# Designing an antibody Fv against an HMA domain-containing protein

The target was an HMA domain-containing protein from Pseudomonadota: MNIADIMLHVPADLSTKDRDNIERDIQGCDGVVSVHFSKVDAHLLEVAYDPQVVDSDTLRRHVAERGLAVSKIGL

The starting heavy and light chains, each numbered sequentially, were: VH: QVQLQESGPGLVAPSQSLSITCTVSGFSLTSKNVNWVRQPPGKGLEWLGMISYFGGDQYNSALKSRLSISKDNSKSQVFLKMNSLHTDDTARYYCARTDLLIMDYWGQGTTVTVSS VL: DIVLTQSPASLSASVGETVTITCRASGNVASDLAWYQQKQGKSPQLLVYYGSRLQDGVPSRFSGSGSGTQYSLKINSLQPDDFGSYYCQHSYTWSTTFGGGTKLEIK

This is the structural model for those sequences.
Amino acid sequence: MNIADIMLHVPADLSTKDRDNIERDIQGCDGVVSVHFSKVDAHLLEVAYDPQVVDSDTLRRHVAERGLAVSKIGL
Amino acid sequence: QVQLQESGPGLVAPSQSLSITCTVSGFSLTSKNVNWVRQPPGKGLEWLGMISYFGGDQYNSALKSRLSISKDNSKSQVFLKMNSLHTDDTARYYCARTDLLIMDYWGQGTTVTVSS
Amino acid sequence: DIVLTQSPASLSASVGETVTITCRASGNVASDLAWYQQKQGKSPQLLVYYGSRLQDGVPSRFSGSGSGTQYSLKINSLQPDDFGSYYCQHSYTWSTTFGGGTKLEIK
């Protein structure tokens, strides 16, 4: 199993409930191993995933379709 | 099979309000976003707004003061309301599903004429 | 707000020709850009998404390219069924707009 990581920047000030809902929704996507908002910066969403099942652009778009500005943070 | 169908009033007087219903089937409004797009006769496509599967809404900034989008998940219906109609609001009005930022399925559209 | 500028606004071409339509964005859209075809009296239909991916069932003579702020739709070996209007659309940063359209007419 190959595992890749991506960090997504979500500049909106989200409530704890909204962050929990996003984590639950992304965890439900095929190929996602783990997802959580950073304990250091609540605007950073860390996602571990299987790159043979899903790519990082797809994960970004899943968050973005909730009406949120989202960008990938490189490497 | 995914389908969207618009139902509207056809003819509306200026200064009145427009209400259009989009009825969807083949998917749940709790899983996909729905957009409203209009097209005046002989002109291009204009995005009006969107309602997300979790209930958020977004609007074309130029029209935002006159628009309201809502939905009823249990009835599989999305509603567009536009206030203070002008004759240049005459257009064909479409609803379209979004999947991962793509408008992959469109309704046939309903024509609304704003005329006195 | 990101503005999309399509060019040309209209184009006359013959069957068998190759045409290119461009879409320029006022800001980076990160390849969250789609192309739609609309035939007279019909609803728009998706052709290309994410800048360059072909929708299922779209002939390979259609191709999309570009990144950042500049995108193109190319139609090789124009067929009679290709005449109509073409629109680009972006969804980056959750704002959505369409380009002004390109009407492709038979010469």
């Amino acid at each position: 199993m190959n595992i890749a990581d991506i960090m997504l920047h979500v500049p909106a000030d989200l409530s704890t409930k909204d962050r929990d809902n996003i984590e639950r929704d992304i965890q439900g996507c095929d190929g996602v191993v783990s997802v959580h908002f950073s304990k250091v910066d609540a605007h950073l969403l860390e996602v571990a995933y299987d790159p043979q099942v899903v790519d990082s652009d797809t994960l970004r778009r899943h968050v973005a379709e909730r009406g949120l500005a989202v960008s990938k943070i490189g490497l | 099979q995914v389908q969207l169908q618009e139902s509207g009033p056809g003819l509306v007087a200026p200064s009145q309000s427009l209400s259009i219903t989009c009825t969807v089937s083949g998917f749940s409004l709790t899983s996909k976003n729905v957009n409203w797009v209009r097209q005046p006769p002989g002109k291009g496509l204009e995005w009006l707004g969107m309602i997300s599967y979790f209930g958020g809404d977004q609007y074309n900034s130029a029209l935002k003061s006159r628009l309201s989008i809502s939905k009823d998940n249990s009835k599989s219906q999305v509603f567009l309301k536009m206030n203070s109609l002008h004759t240049d609001d005459t257009a064909r009005y479409y609803c379209a599903r979004t999947d991962l930022l793509i408008m992959d399925y469109w309704g046939q559209g309903t024509t609304v004429t704003v005329s006195s | 707000d990101i503005v999309l500028t399509q060019s040309p606004a209209s184009l006359s071409a013959s069957v068998g020709e190759t045409v290119t339509i461009t879409c320029r964005a006022s800001g980076n859209v990160a390849s969250d850009l789609a192309w739609y075809q609309q035939k007279q009296g019909k609803s728009p239909q998706l052709l290309v998404y994410y800048g360059s991916r072909l929708q299922d069932g779209v002939p390979s003579r259609f191709s999309g390219s570009g990144s950042g702020t500049q995108y193109s739709l190319k139609i090789n070996s124009l067929q009679p069924d290709d005449f109509g209007s073409y629109y680009c659309q972006h969804s980056y940063t959750w704002s959505t707009t369409f380009g002004g359209g390109t009407k492709l007419e038979i010469k």

All structures and changes in binding described here were computed, not measured.

## Around target Arg61 and Arg66

The first variant combined heavy Phe54Leu with light Tyr50Lys, and its predicted effect was to weaken binding sharply. In the starting design, these CDR2 rings rested against the target's Arg66 and Arg61, respectively. The variant had no reliable binding pose. Lysine may have been repelled by the arginine, but the two substitutions could not be judged separately.

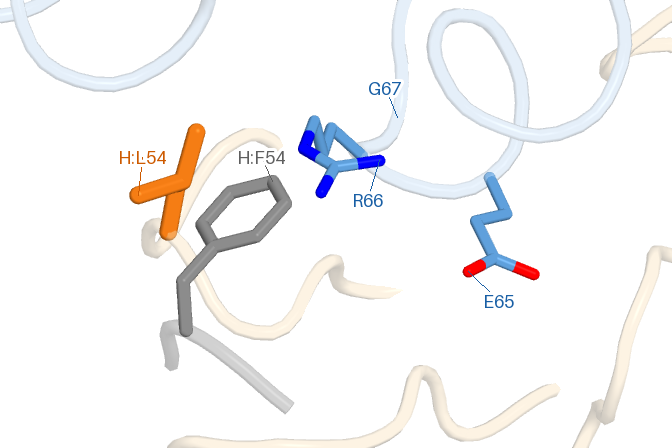
Heavy Phe54Leu near target Glu65, Arg66 and Gly67, with the old side chain in gray, the new one in orange and the target's residues in blue. Only one of the repeated predictions is pictured each time, with dashes for its possible hydrogen bonds; the description keeps to bonds found in a majority of the models.

With heavy Leu101Gly, light Tyr92Phe and light Trp94Phe, binding was expected to decrease relative to the parent sequence, still the starting design. Leu101, in heavy CDR3, had covered the target's Arg61, Ala64 and Glu65, while the two light CDR3 rings only grazed the target. No dependable pose emerged. Removing the leucine side chain was a plausible cause, though it was not tested alone.

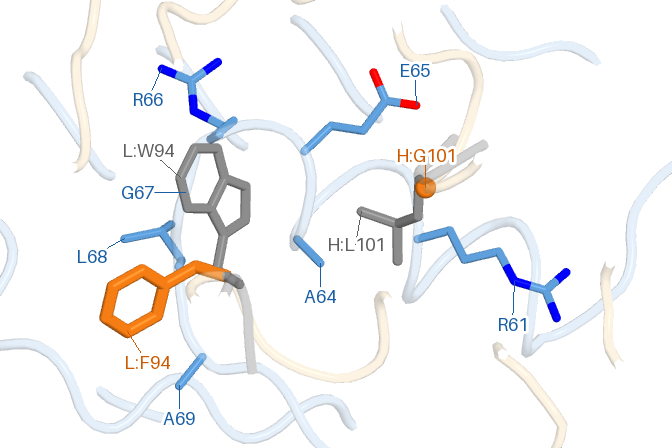
Light Trp94Phe and heavy Leu101Gly near target Arg61, Ala64, Glu65 and Gly67.

In the computational screen, light Asp32Gln was predicted to weaken binding greatly. This CDR1 aspartate had formed salt bridges with Arg60 and Arg61 on a target helix. Glutamine can hydrogen bond but carries no charge, and the variant's placement became uncertain, suggesting that polarity alone was not enough.

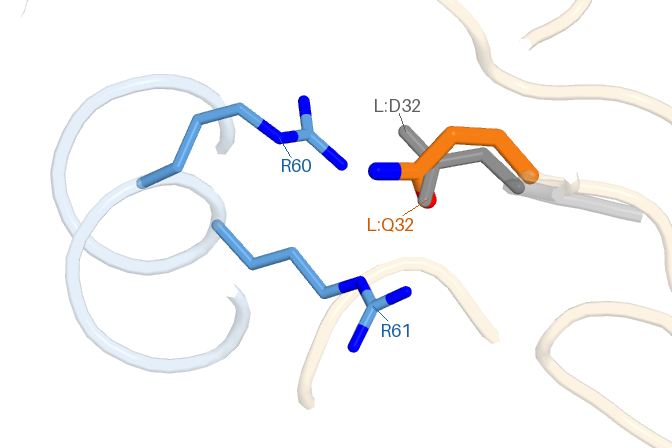
Light Asp32Gln overlaid on the parent's pose, beside target Arg60 and Arg61.

## Heavy CDR2 and the surrounding loops

Together, heavy Phe54Pro and heavy Thr98Ser strengthened predicted binding, and this variant became the parent sequence. Proline kept the phenylalanine's contact with target Arg66. Nearby, heavy Ser52 and Tyr53 now leaned against that arginine, and Ser52 hydrogen bonded to its backbone. Proline restricts the backbone and may have settled the loop into a closer fit. Neither residue at heavy 98 made steady target contact, but an indirect contribution remained possible.

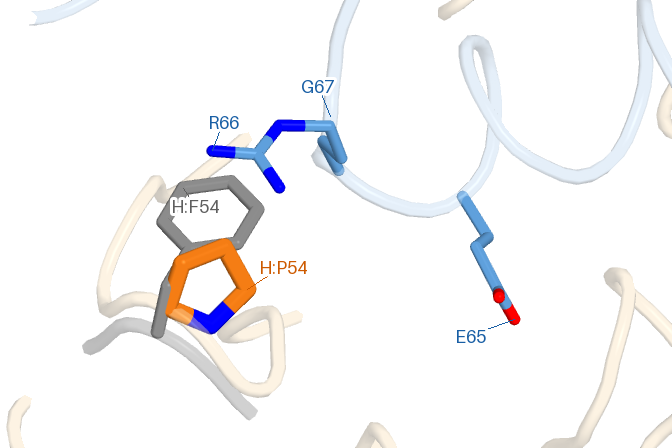
Heavy Phe54Pro near target Glu65, Arg66 and Gly67.

Light Asp32Val was expected to bind far more weakly than the new parent. Valine offered only a small hydrocarbon surface where aspartate had paired with target Arg60 and Arg61. As with glutamine, no convincing pose was found, consistent with a need for negative charge.

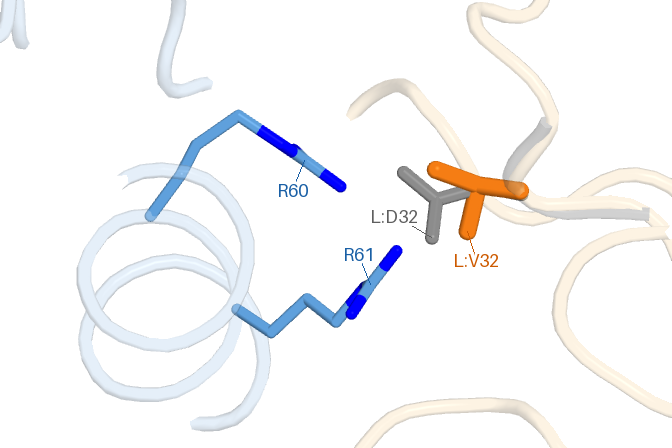
Light Asp32Val overlaid on the parent's pose, beside target Arg60 and Arg61.

The screen predicted a large loss of binding for heavy Leu100Ser with light Tyr50Phe. Leu100 had nestled against target Arg61 and His62, with its backbone hydrogen bonded to Glu65, while Tyr50 also lay against Arg61. Serine removed nonpolar bulk and phenylalanine removed a hydroxyl. Either might explain why the variant could not be placed reliably.

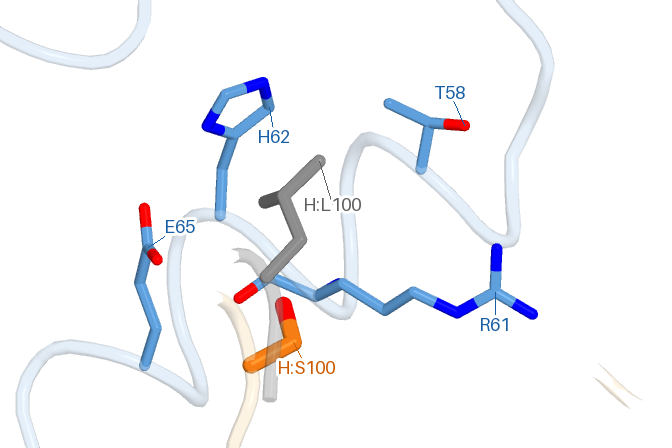
Heavy Leu100Ser overlaid on the parent's pose, near target Arg61, His62 and Glu65.

Pairing heavy Met50Lys with heavy Tyr53Arg weakened predicted binding. Tyr53 had hydrogen bonded to target Asp25 and Arg66 while resting on Glu65 and Arg66. Arginine made a salt bridge with Asp25, but also brought positive charge close to Arg66. Lys50, like the methionine, only brushed the target. Elsewhere, hydrogen bonds from heavy Gln58 to target Gly67 and from light Tyr92 to target Arg60 disappeared. The new salt bridge apparently did not repay these costs.

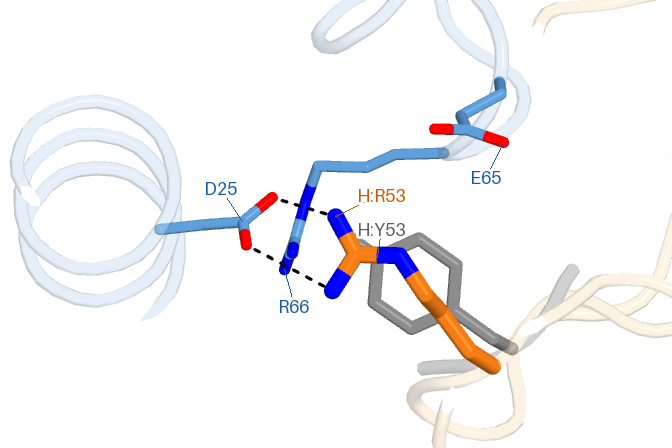
Heavy Tyr53Arg near target Asp25, Glu65 and Arg66.

## In and around heavy CDR3

With heavy Met103Leu, light Gly51Ala and light Gln55Ala, binding was expected to increase, and all three were carried forward. These positions, in heavy CDR3 and light CDR2, had no consistent contact with the target before or after. The contacts therefore did not explain the gain, and no single substitution could be credited.

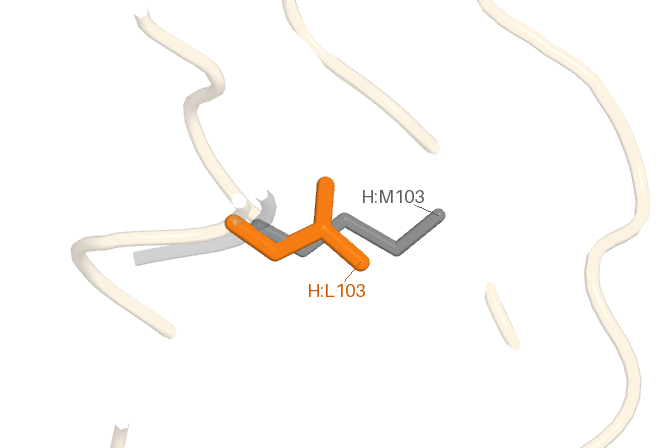
Heavy Met103Leu, with no target residue close enough to be drawn.

Heavy Tyr53Thr, light Tyr50Phe and light Tyr92His were together predicted to weaken binding severely. The tyrosines had engaged different parts of the target: heavy 53 at Asp25, Glu65 and Arg66, light 50 at Arg61, and light 92 at Arg60. The variant yielded no trustworthy pose. Threonine was probably too short to reproduce tyrosine's contacts, though its share of the loss was unknown.

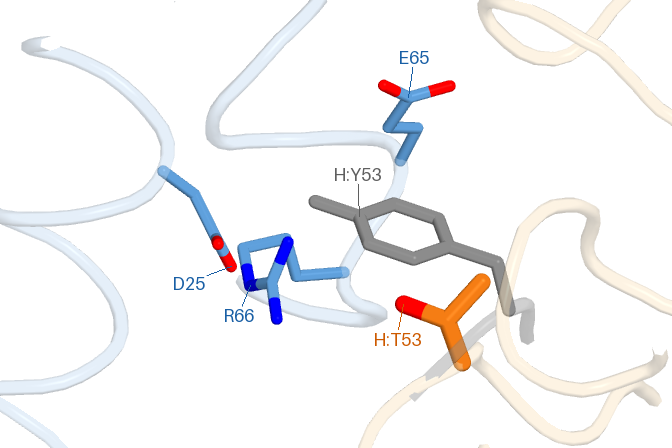
Heavy Tyr53Thr near target Asp25, Glu65 and Arg66.

What heavy Asp99Ile did to predicted binding was weaken it substantially. This CDR3 aspartate sat near the target's Glu65, so removing its charge might have seemed helpful, yet the pose became uncertain. The contacts did not account for this. Aspartate may have helped shape the loop carrying Leu100 and Leu101, or branched isoleucine may have fitted poorly.

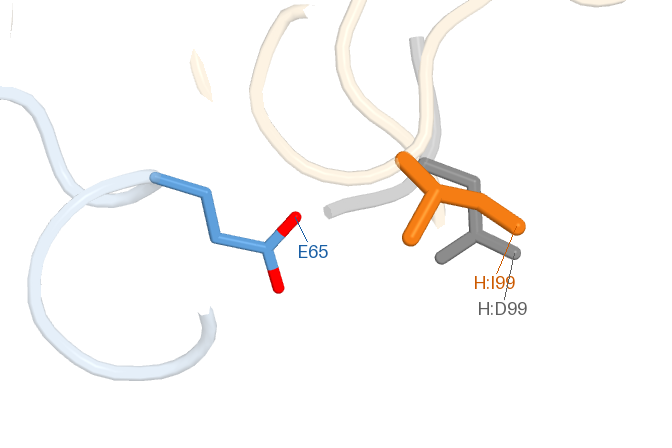
Heavy Asp99Ile overlaid on the parent's pose, near target Glu65.

## The light chain beside target Arg60

Light Ser91Thr was expected to improve binding, and it joined the parent sequence. The CDR3 serine had only skimmed target Arg60, and threonine made no steady contact at all. However, heavy Gln58 gained packing against target Gly67, as did heavy Leu100 against Glu65. The extra methyl group may have acted indirectly, adjusting how the loops sat together.

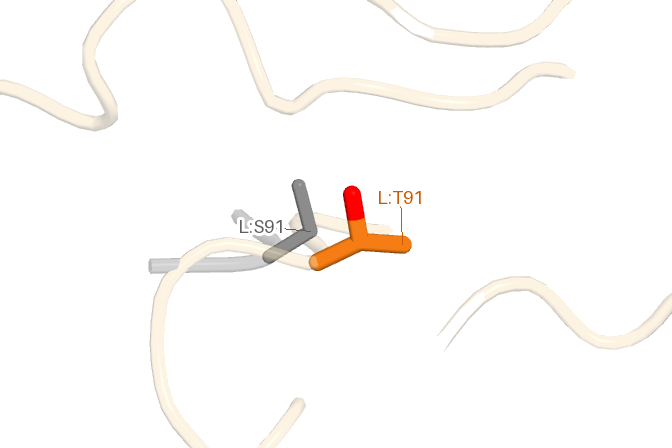
Light Ser91Thr, with no target residue close enough to be drawn.

In the screen, light Tyr50Ala with light Tyr92Arg was predicted to bind much more weakly. Tyr50 had lain against target Arg61, and Tyr92 against Arg60, to which its backbone also hydrogen bonded. The variant had no well-defined pose. Losing a ring at one position and adding positive charge at the other both seemed unsuited to this basic patch.

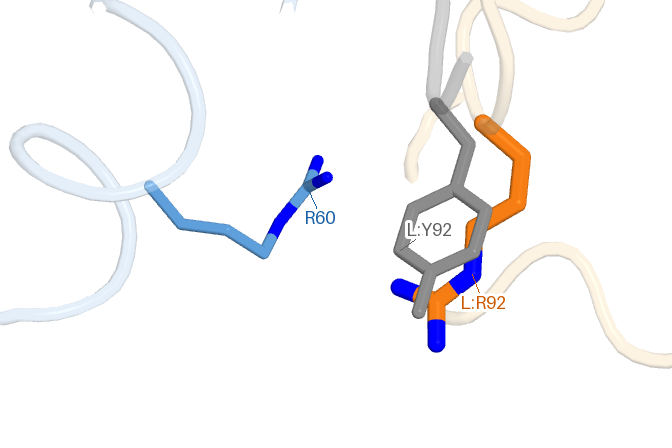
Light Tyr92Arg overlaid on the parent's pose, near target Arg60.

Light Asp32Val, tried again in the updated parent, once more weakened predicted binding greatly. Without the carboxylate that had bridged to target Arg60 and Arg61, no reliable pose emerged. The intervening gains had evidently not made it dispensable.

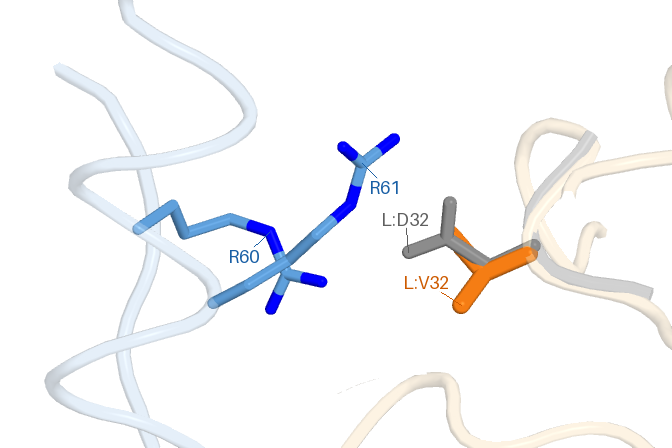
Light Asp32Val overlaid on the updated parent's pose, beside target Arg60 and Arg61.

## Loops along the target helix

With heavy Asn33Tyr, binding was expected to fall far below that of the parent. The CDR1 asparagine had hydrogen bonded to the backbone of target Glu65. Tyrosine pressed against that residue instead, while heavy Tyr53 lost its packing on Glu65 and its hydrogen bond to target Arg66. The larger ring seemed to sacrifice a precise polar contact and disturb its neighbor.

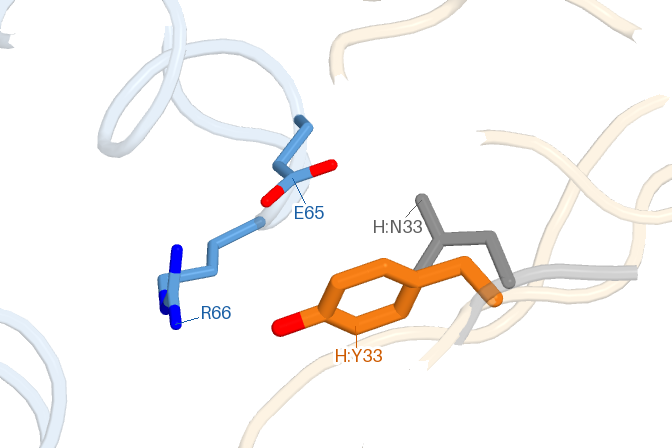
Heavy Asn33Tyr near target Glu65 and Arg66.

Light Tyr50Ile was predicted to weaken binding markedly, with no dependable pose. This substitution isolated the residue lying against target Arg61. A flat aromatic ring can stack with arginine's charged group in a way isoleucine cannot. The phenylalanine variants had also fared badly, so the hydroxyl might matter too, although both carried other substitutions.

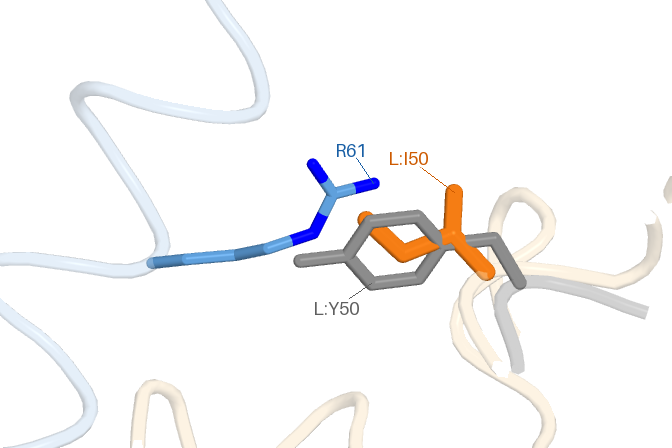
Light Tyr50Ile overlaid on the parent's pose, near target Arg61.

Light Ser95Pro strengthened predicted binding and was kept. Neither residue at this CDR3 position touched the target consistently. Around it, light Thr91 gained a backbone hydrogen bond to target Arg60, and light Trp94 gained a hydrogen bond to the backbone of target Ala64 while losing its packing against Leu68. Heavy Leu101 also regained contact with target Arg61. Proline may have held the loop in a shape that favored these interactions.

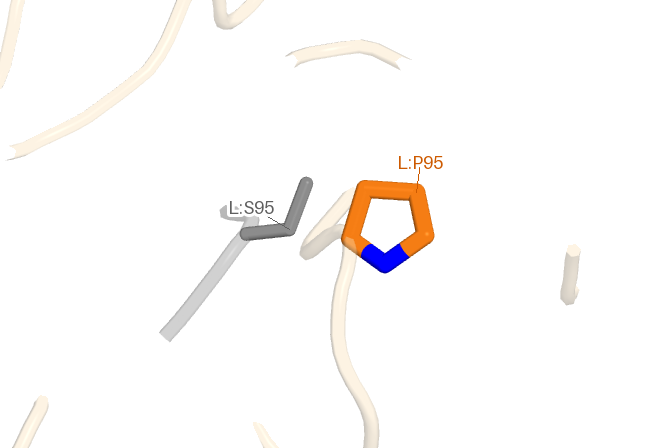
Light Ser95Pro, with no target residue close enough to be drawn.

## What the predictions favor

That last variant was the best overall, with a confidently modelled interface and far stronger predicted binding than the start. It carried heavy Phe54Pro, Thr98Ser and Met103Leu, plus light Gly51Ala, Gln55Ala, Ser91Thr and Ser95Pro.

Its sequences were: VH: QVQLQESGPGLVAPSQSLSITCTVSGFSLTSKNVNWVRQPPGKGLEWLGMISYPGGDQYNSALKSRLSISKDNSKSQVFLKMNSLHTDDTARYYCARSDLLILDYWGQGTTVTVSS VL: DIVLTQSPASLSASVGETVTITCRASGNVASDLAWYQQKQGKSPQLLVYYASRLADGVPSRFSGSGSGTQYSLKINSLQPDDFGSYYCQHTYTWPTTFGGGTKLEIK

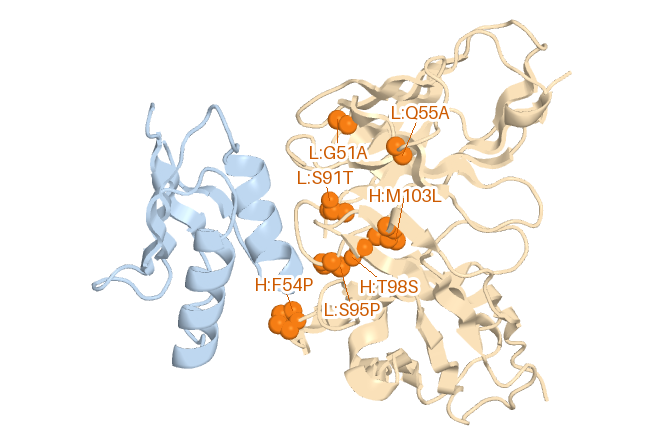
The final complex, with the target in pale blue, the binder in pale orange and side chains that differ from the start as orange spheres.

At the target's Arg60 and Arg61, the predictions favored a negative charge at light 32 and tyrosine at light 50. Farther along the helix, they favored a compact hydrogen-bonding asparagine at heavy 33, and aspartate at heavy 99 despite the nearby target Glu65.

Evidence from combined substitutions also supported keeping nonpolar leucines at heavy 100 and 101 against the helix, tyrosine at light 92 beside target Arg60, and tyrosine at heavy 53 between target Asp25 and Arg66. In the final model, heavy Ser52, heavy Gln58 and light Trp94 added hydrogen bonds to the target's backbone around the helix end.

The predicted gains came with prolines at heavy 54 and light 95 and with modest changes that made little direct contact, suggesting that loop shape was the place to refine. The changes to avoid were neutralizing light Asp32, replacing heavy Asp99 with a branched hydrophobic residue, putting a bulky ring at heavy 33 and, less certainly, trimming the contacting leucines and tyrosines or placing positive charge beside the target's arginines.